# Mutating a minibinder against a CIA30 family protein

## How the starting design sits

The starting design is a 63-residue, three-helix minibinder whose third helix lies across a CIA30 family protein from Bacteroidota, possibly a single domain of that protein.

Target: MQLIEFNSGKKDGEWEVVNDVVMGGRSNGRFSISPDRFAVFSGEVSLENNGGFSLVRCRFDPIAIGDYQQVSIRLRGDGKRYQFRVKSDHEDKHAYIHYFPTDGNWETVHLRLADLYPTYKGKKLEMPNFPGKMLAEVGFLIGNGRAESFCLKLEEVVLK

Starting binder: DDEDFEELLEMAETEEEKKLAKKLYKIYKKYKKENPGKSKKKIKEVYDLMSDVYFENLESYLN

This is the structural model for those sequences.
């Protein structure tokens, strides 16, 4: 199942960049979609004024995904570590996450849905990993505790 | 709100984590009070995300 496909010209839900500026930070992540190519999540992470992250997230009407076991993401990073995030309901307090490294090449990152672990306020919760039944939000976060430029190119997100 | 802060303190395992939790809550309350025209839901989302980043990167925020 093609969850997200940037090179098709179709809109795949409500994309929003969330920067730490809302609480006085100075990070300036941005997100742009080029039809027939890929999306770019890029900018600067700053630790100034108690900041230190940028997030881009896509919210959509809940999708039943119980027939799928993994997510595959076609991407090109920059040698930095990113976090993949999902929610079954975008009103949930916790997210299910997995970190992935990048090396600057186009690659496909494979994450088992059952390996996404629940996190709330920086702590892994003592509850089951992502149940893999409903999906309403996906996102990508950079926040490695340092000031850095970043550029993550995204082509597609596929459930298998 | 105060419920989210109490949850974060309860989850904190060290005095360093408690210190960061208190620091974040103080910042959150300040911005919420000083920016009444901004969405409370958005400020809360950023507070939760900053909590994630702080606790994942403790050394960067303790010094």
């Amino acid at each position: 199942m093609q969850l997200i496909e940037f090179n098709s010209g179709k809109k795949d839900g409500e994309w929003e960049v969330v920067n730490d500026v809302v609480m006085g930070g100075r990070s300036n992540g941005r997100f742009s979609i080029s039809p027939d190519r890929f999306a770019v999540f890029s900018g600067e992470v700053s630790l100034e004024n108690n900041g230190g992250f940028s997030l881009v997230r896509c919210r959509f009407d809940p999708i039943a995904i119980g027939d799928y076991q993994q997510v595959s993401i076609r991407l090109r990073g920059d040698g930095k570590r990113y976090q993949f995030r999902v929610k079954s309901d975008h009103e949930d307090k916790h997210a299910y996450i997995h970190y992935f490294p990048t090396d600057g090449n186009w690659e496909t990152v494979h994450l088992r849905l059952a390996d996404l672990y629940p996190t709330y306020k920086g702590k892994k919760l003592e509850m089951p990993n992502f149940p893999g039944k409903m999906l309403a939000e996906v996102g990508f976060l950079i926040g490695n505790g340092r000031a850095e430029s970043f550029c993550l190119k995204l082509e597609e997100v596929v459930l298998k | 709100d105060d419920e989210d802060f109490e949850e974060l303190l309860e989850m904190a395992e060290t005095e360093e984590e408690k210190k960061l939790a208190k620091k974040l809550y103080k910042i959150y309350k300040k911005y919420k009070k000083e920016n009444p025209g901004k969405s409370k839901k958005k400020i809360k989302e950023v507070y939760d995300l900053m909590s994630d980043v702080y606790f994942e990167n403790l050394e960067s925020y303790l010094n």

Helix 3 covers the target's nonpolar Val22, Met23 and Phe53. Helix 2 also meets target Met23, helix 1 flanks the target loop from Tyr120 to Lys123, and the tail hydrogen-bonds to glycine-rich target loops. All structures and binding effects here are computed, not measured, and may be mistaken.

Each mutant is compared with the parent, the best design so far. Mutations are always in the binder.

## Helix 3 and helix 1

Q: Met50, in helix 3, rests against target Gly51 and Phe53. Is the target predicted to be bound less tightly after Met50Lys?

A: Yes, less tightly. Lys50 touches target Met23, Asn50 and Phe53 and hydrogen-bonds to the Asn50 backbone. That bond probably cannot repay the cost of placing a charge in largely nonpolar surroundings.

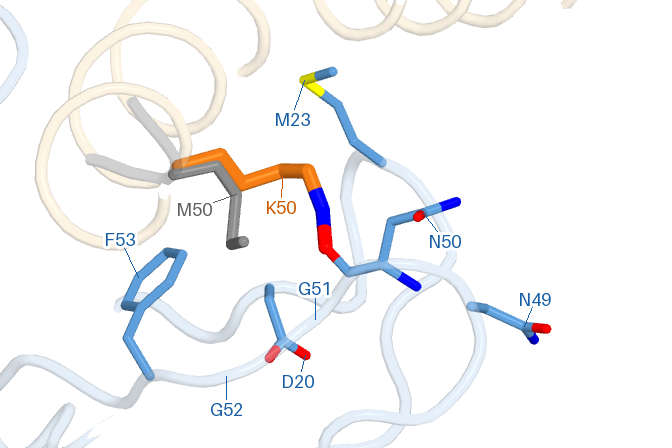
Met50Lys near target Met23, Asn50, Gly51 and Phe53, with the old side chain gray, the new one orange and target residues blue. The close-ups each come from a single predicted structure, whose polar contacts are dashed; the text counts only contacts that most of the models share.

Q: Leu8, in helix 1, leans on target Lys121. If Leu8Trp were made, would you expect a stronger or weaker binder?

A: Stronger, by prediction, and this mutant becomes the parent. Trp8 meets the same lysine, and its broad ring may cover more of that side chain's hydrocarbon stem. The gain comes although binder Glu7 loses its links to target Lys93 and Tyr120.

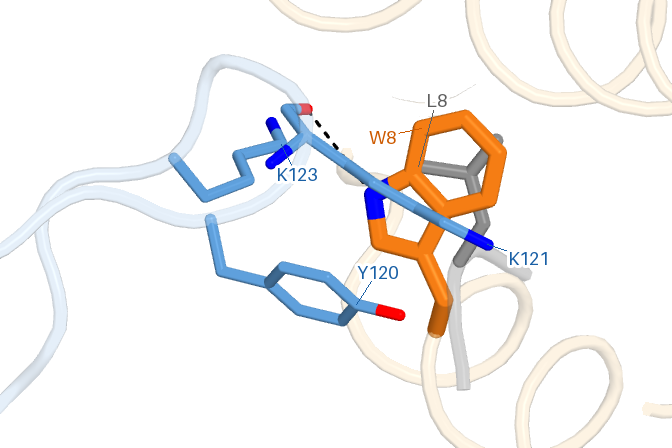
Leu8Trp beside target Tyr120, Lys121 and Lys123.

Q: Val53, in helix 3, contacts the target's Phe53. Does Val53Ser improve predicted binding?

A: No, the mutant is predicted to bind worse. Ser53 hydrogen-bonds to the backbone of target Gly52 but gives up the aromatic ring. Nonpolar contact appears to be worth more here.

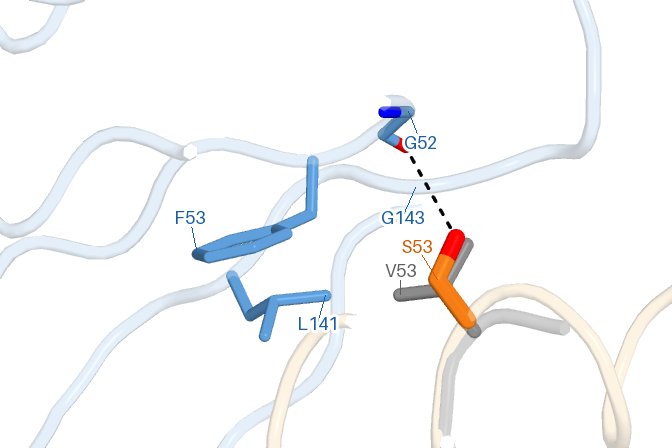
Val53Ser near target Gly52, Phe53, Leu141 and Gly143.

Q: In the parent, Asp4 of helix 1 forms a salt bridge with target Lys93 and a hydrogen bond with target Tyr120. Would modelled binding be better or worse after Asp4Glu?

A: Neither; it should be similar, and the parent stays. Glu4 keeps both interactions and adds contact with Tyr120. Either acid seems able to reach these partners.

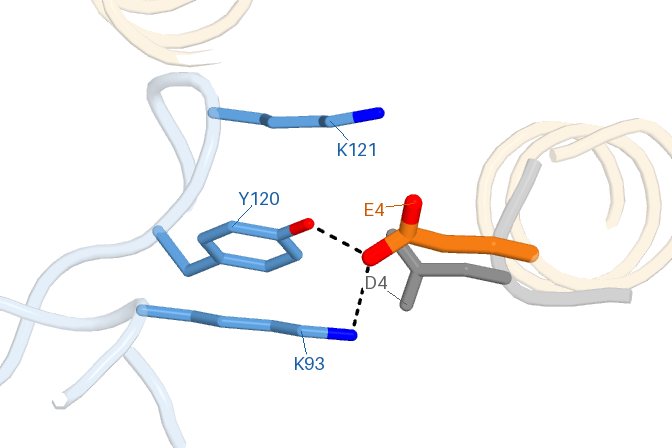
Asp4Glu with target Lys93, Tyr120 and Lys121.

## Around target Met23

Q: Val46, in helix 3, nestles among target Val22, Met23 and Phe53. Is the target expected to be bound less tightly after Val46Ile?

A: Yes, the prediction is looser binding. Ile46 keeps those neighbours and reaches target Val18, while binder Glu45 loses its contact with Val18. The extra methylene may crowd a space that valine already fills.

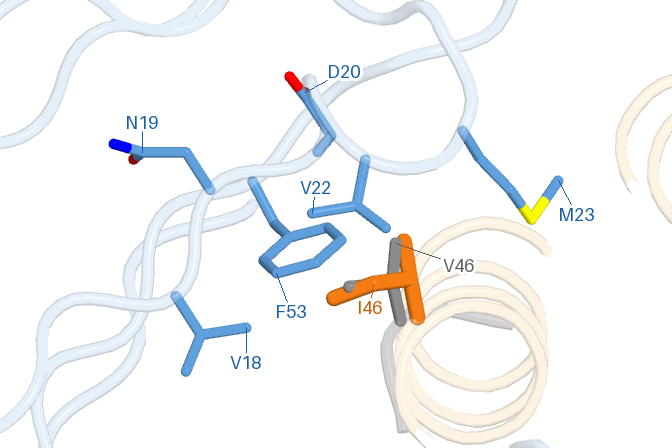
Val46Ile among target Val18, Val22, Met23 and Phe53.

Q: Tyr28, in helix 2, lies against target Met23. With Tyr28Lys, would you predict a stronger or weaker binder?

A: Weaker, in the model. Lys28 makes no lasting contact with the target, and several polar links elsewhere rearrange. Aromatic rings pair well with methionine, so losing that cover is a likely cause.

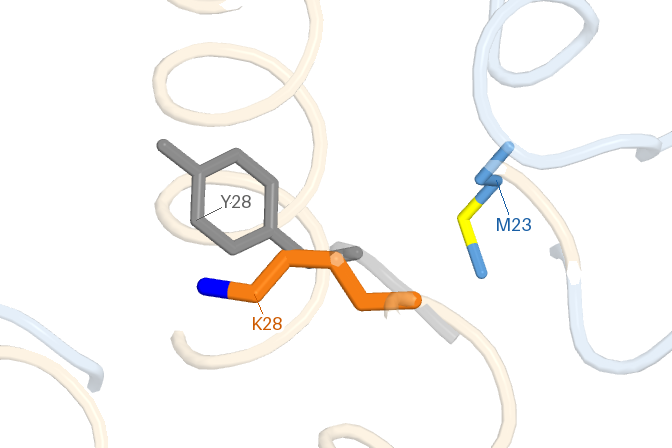
Tyr28Lys next to target Met23.

Q: Tyr47, in helix 3, also touches target Met23. Does Tyr47Asp raise the computed affinity?

A: No, predicted binding is far worse. Asp47 still touches Met23 and gains a salt bridge to target Lys121, but binder Tyr28 loses contact with Met23 as well. A small, charged side chain probably disrupts the aromatic enclosure around the methionine.

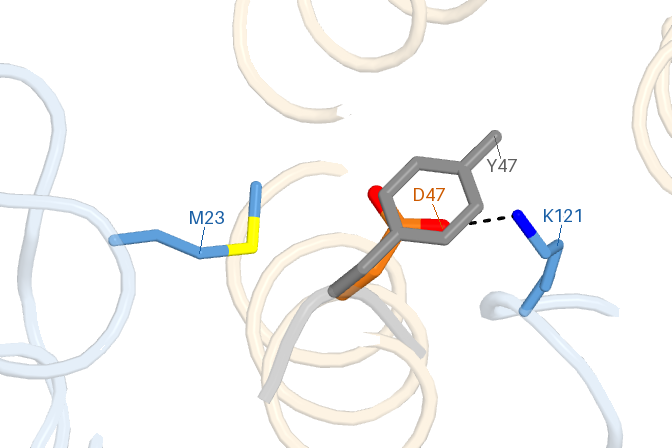
Tyr47Asp with target Met23 and Lys121.

## The middle of helix 3 and the tail

Q: In helix 3, Leu49 contacts target Phe53 and Leu55, and Ser51 contacts target Lys121. Would predicted binding be better or worse after Leu49Val/Ser51Ala?

A: Better, and both mutations pass into the new parent. Val49 keeps Phe53 and trades Leu55 for target Leu141, while Ala51 stays against Lys121. Binder Glu56 gains a salt bridge to target Arg81, though binder Tyr54 lets go of target Asn50. Smaller side chains may seat the helix more closely, and alanine favors helical structure, but neither mutation is tested alone.

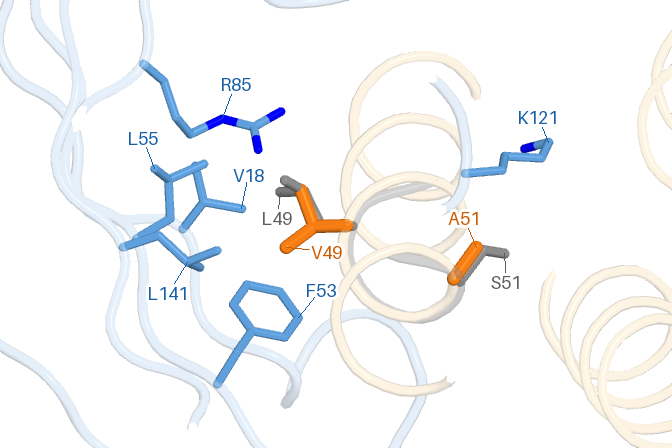
Leu49Val/Ser51Ala near target Phe53, Leu55, Lys121 and Leu141.

Q: Tyr61, in the tail, hydrogen-bonds to the backbone of target Gly51. Is the target predicted to be held less tightly after Tyr61Thr?

A: Yes, much less tightly. Thr61 has no stable target contact, and binder Asn57 and Ser60 lose their hydrogen bonds to the backbone of target Gly145. Threonine keeps a hydroxyl but lacks tyrosine's reach, which may be what anchors the tail.

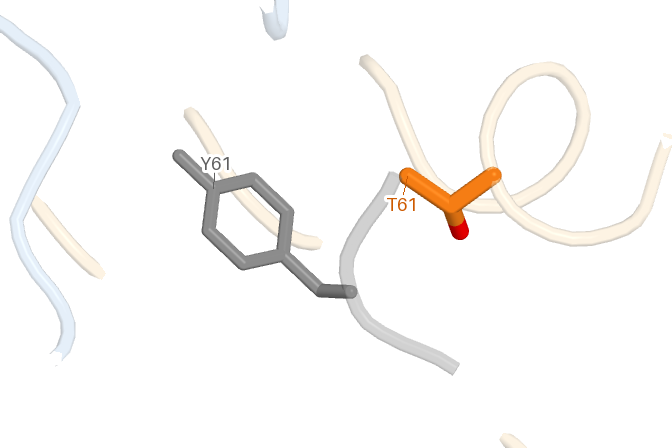
Tyr61Thr, with the old binder overlaid on the new pose and no target residue near enough to draw.

## The edges of the interface

Q: Lys42, early in helix 3, forms a salt bridge with target Glu16. If Lys42Asn were made, would you expect a stronger or weaker binder?

A: Neither; predicted binding is comparable, and Lys42 stays. Asn42 only grazes target Glu16 and Val22. The salt bridge seems to add little, perhaps because water competes for both charges.

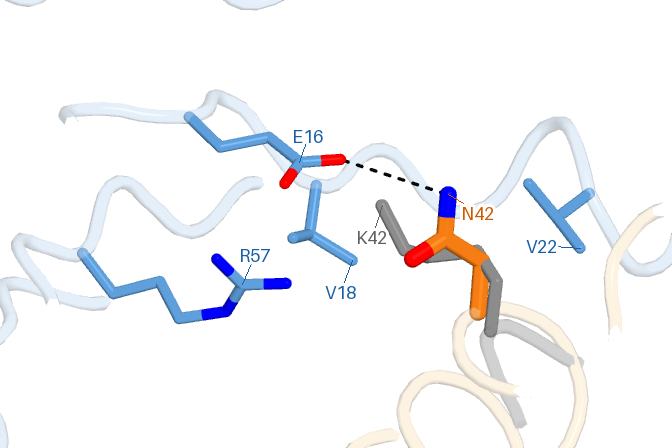
Lys42Asn near target Glu16, Val18, Val22 and Arg57.

Q: Phe55, in helix 3, lies over target Gly122 and Lys123. Does Phe55Trp improve modelled binding?

A: No, it is predicted to be far worse. Trp55 keeps Gly122 but loses Lys123. The larger ring may fit poorly against this loop, although so small a change in contacts does not explain the size of the drop.

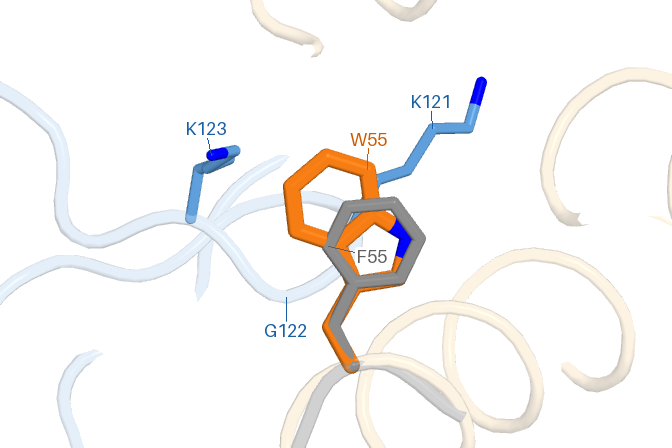
Phe55Trp beside target Lys121, Gly122 and Lys123.

Q: Asp4 now forms salt bridges with target Lys93 and Lys121 and hydrogen-bonds to target Tyr120. In this parent, would predicted binding be better or worse after Asp4Glu?

A: Neither, so Asp4 stays. Glu4 keeps the Lys93 bridge and the hydrogen bond, and rests against Tyr120 and Lys121 without bridging to the latter. Again, the length of the acid seems to matter little.

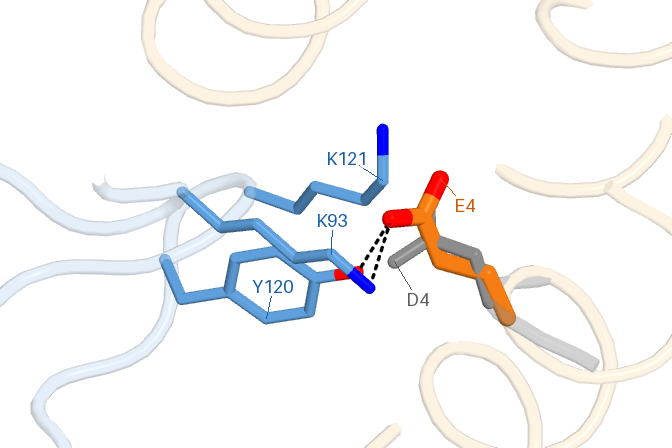
Asp4Glu in the newer parent, with target Lys93, Tyr120 and Lys121.

Q: Ala12, in the loop after helix 1, just brushes target Lys123. Is the target expected to be bound less tightly after Ala12Trp?

A: No, the prediction is tighter binding, and this mutant becomes the parent. Trp12 lies against target Gly122 and Lys123. The backbone of binder Met11 gains a hydrogen bond to Lys123, and binder Tyr47 gains one to target Lys121. The ring probably fills unused space, outweighing the salt bridges that binder Glu17 and Asp48 lose to these lysines.

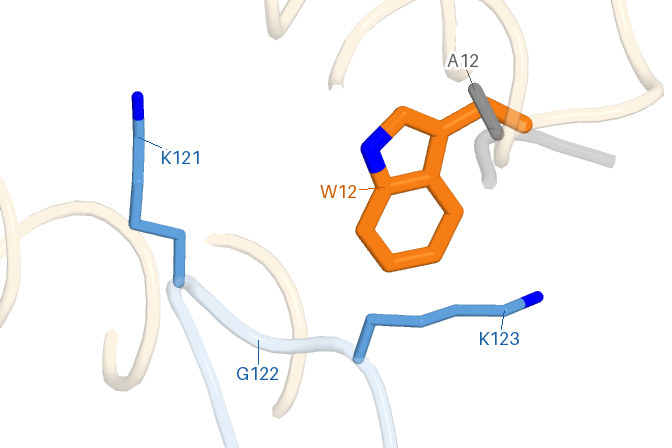
Ala12Trp beside target Lys121, Gly122 and Lys123.

## Target Val22 and the face of helix 3

Q: Tyr31, in helix 2, touches target Val22 and Met23 and hydrogen-bonds to the Val22 backbone. With Tyr31Trp, would you predict a stronger or weaker binder?

A: Neither; the computed binding is comparable, and Tyr31 stays. Trp31 preserves those interactions and extends to target Gly24. Both side chains offer a ring and a hydrogen-bond donor, which may be all this position needs.

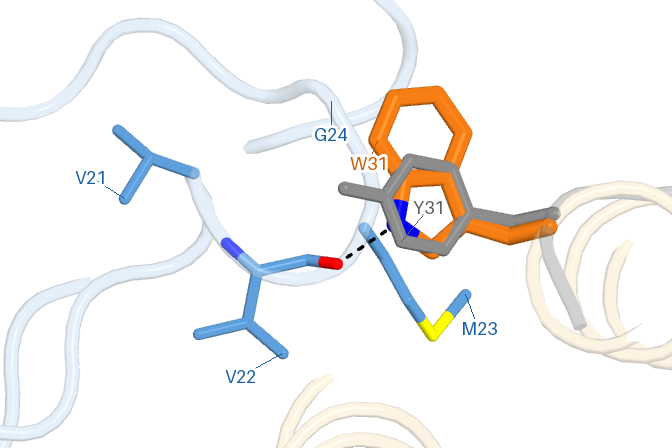
Tyr31Trp along target Val21, Val22, Met23 and Gly24.

Q: Ile43, in helix 3, also contacts target Val22 and Met23. Does Ile43Trp improve predicted binding?

A: No, the mutant is predicted to bind worse. Trp43 reaches no new partner, binder Ile27 loses target Met23, and binder Asp4 loses its bonds to target Tyr120 and Lys121. The added bulk may nudge the helices out of position.

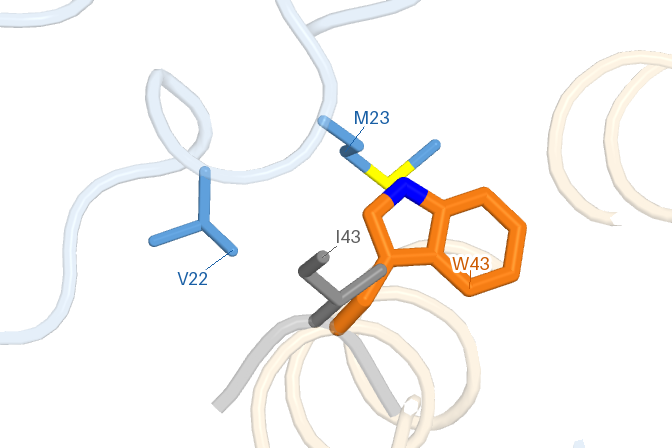
Ile43Trp against target Val22 and Met23.

Q: In helix 3, Asp48 touches target Lys121, and Val53 touches target Phe53 and Gly143. Would modelled binding be better or worse after Asp48Ser/Val53Pro?

A: Worse, apparently. Both new residues keep the old partners, but binder Ile27 and Tyr28 lose target Met23, and binder Ile43 loses target Val22. Proline may distort the helix, and serine removes a negative charge beside a lysine. Their effects cannot be separated here.

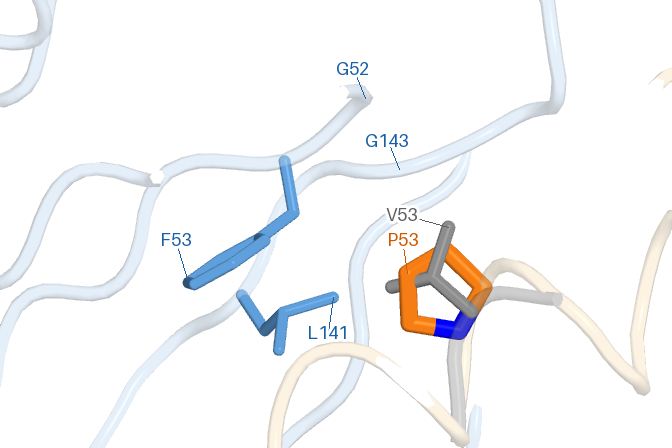
Val53Pro near target Gly52, Phe53, Leu141 and Gly143.

Q: Asp52, in helix 3, forms a salt bridge with target Arg85 and hydrogen-bonds to the backbone of target Lys121 and Gly122. Is the target predicted to be bound less tightly after Asp52Glu?

A: No, about equally tightly, and Asp52 stays. Glu52 keeps the Arg85 bridge and exchanges the backbone bonds for a hydrogen bond to target Gln83 and contact with target Thr119 and Gly122. The trade seems roughly even.

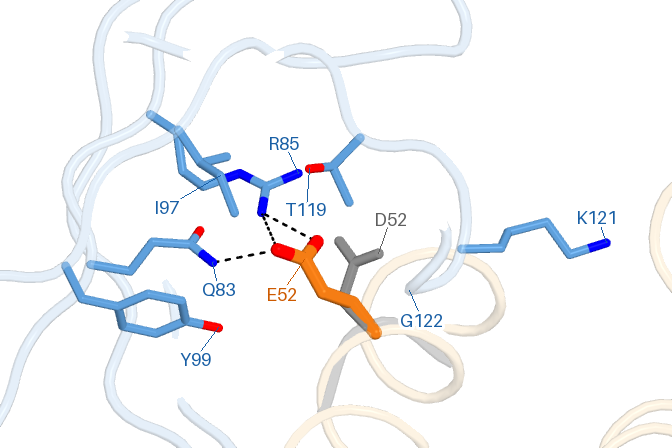
Asp52Glu among target Gln83, Arg85, Thr119, Lys121 and Gly122.

## What the target wants

The best design carries Leu8Trp/Ala12Trp/Leu49Val/Ser51Ala. It is predicted to bind far better than the start, with a confidently modelled interface.

Final binder: DDEDFEEWLEMWETEEEKKLAKKLYKIYKKYKKENPGKSKKKIKEVYDVMADVYFENLESYLN

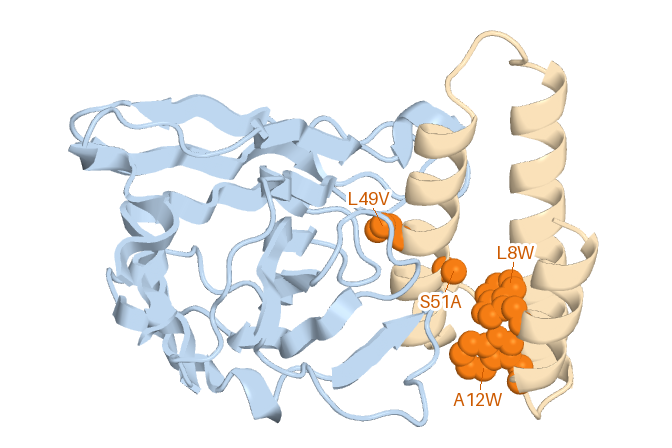
The final complex, with the target pale blue, the binder pale orange and side chains that differ from the start as orange spheres.

The predictions favor a closely fitted nonpolar core over target Val22, Met23 and Phe53. On the binder, that means tyrosines at 28 and 47, tyrosine or tryptophan at 31, and aliphatic side chains of the right size: Ile43, Val46, Met50 and Val53. Val49 and Ala51 are favored as a pair.

Along the target loop from Lys121 to Lys123, the predictions favor tryptophan at binder positions 8 and 12 but phenylalanine at 55. In the tail they favor Tyr61, which reaches the backbone of target Gly51. Either acid serves at binder position 4, near target Tyr120, and at 52, opposite target Arg85, while the charge at 42 appears dispensable.

They argue against extra bulk at binder positions 43, 46 and 55, a short side chain at 61, and possibly proline within helix 3. They also disfavor charged or small polar replacements at 28, 47, 50 and 53, even where these gain a hydrogen bond or salt bridge.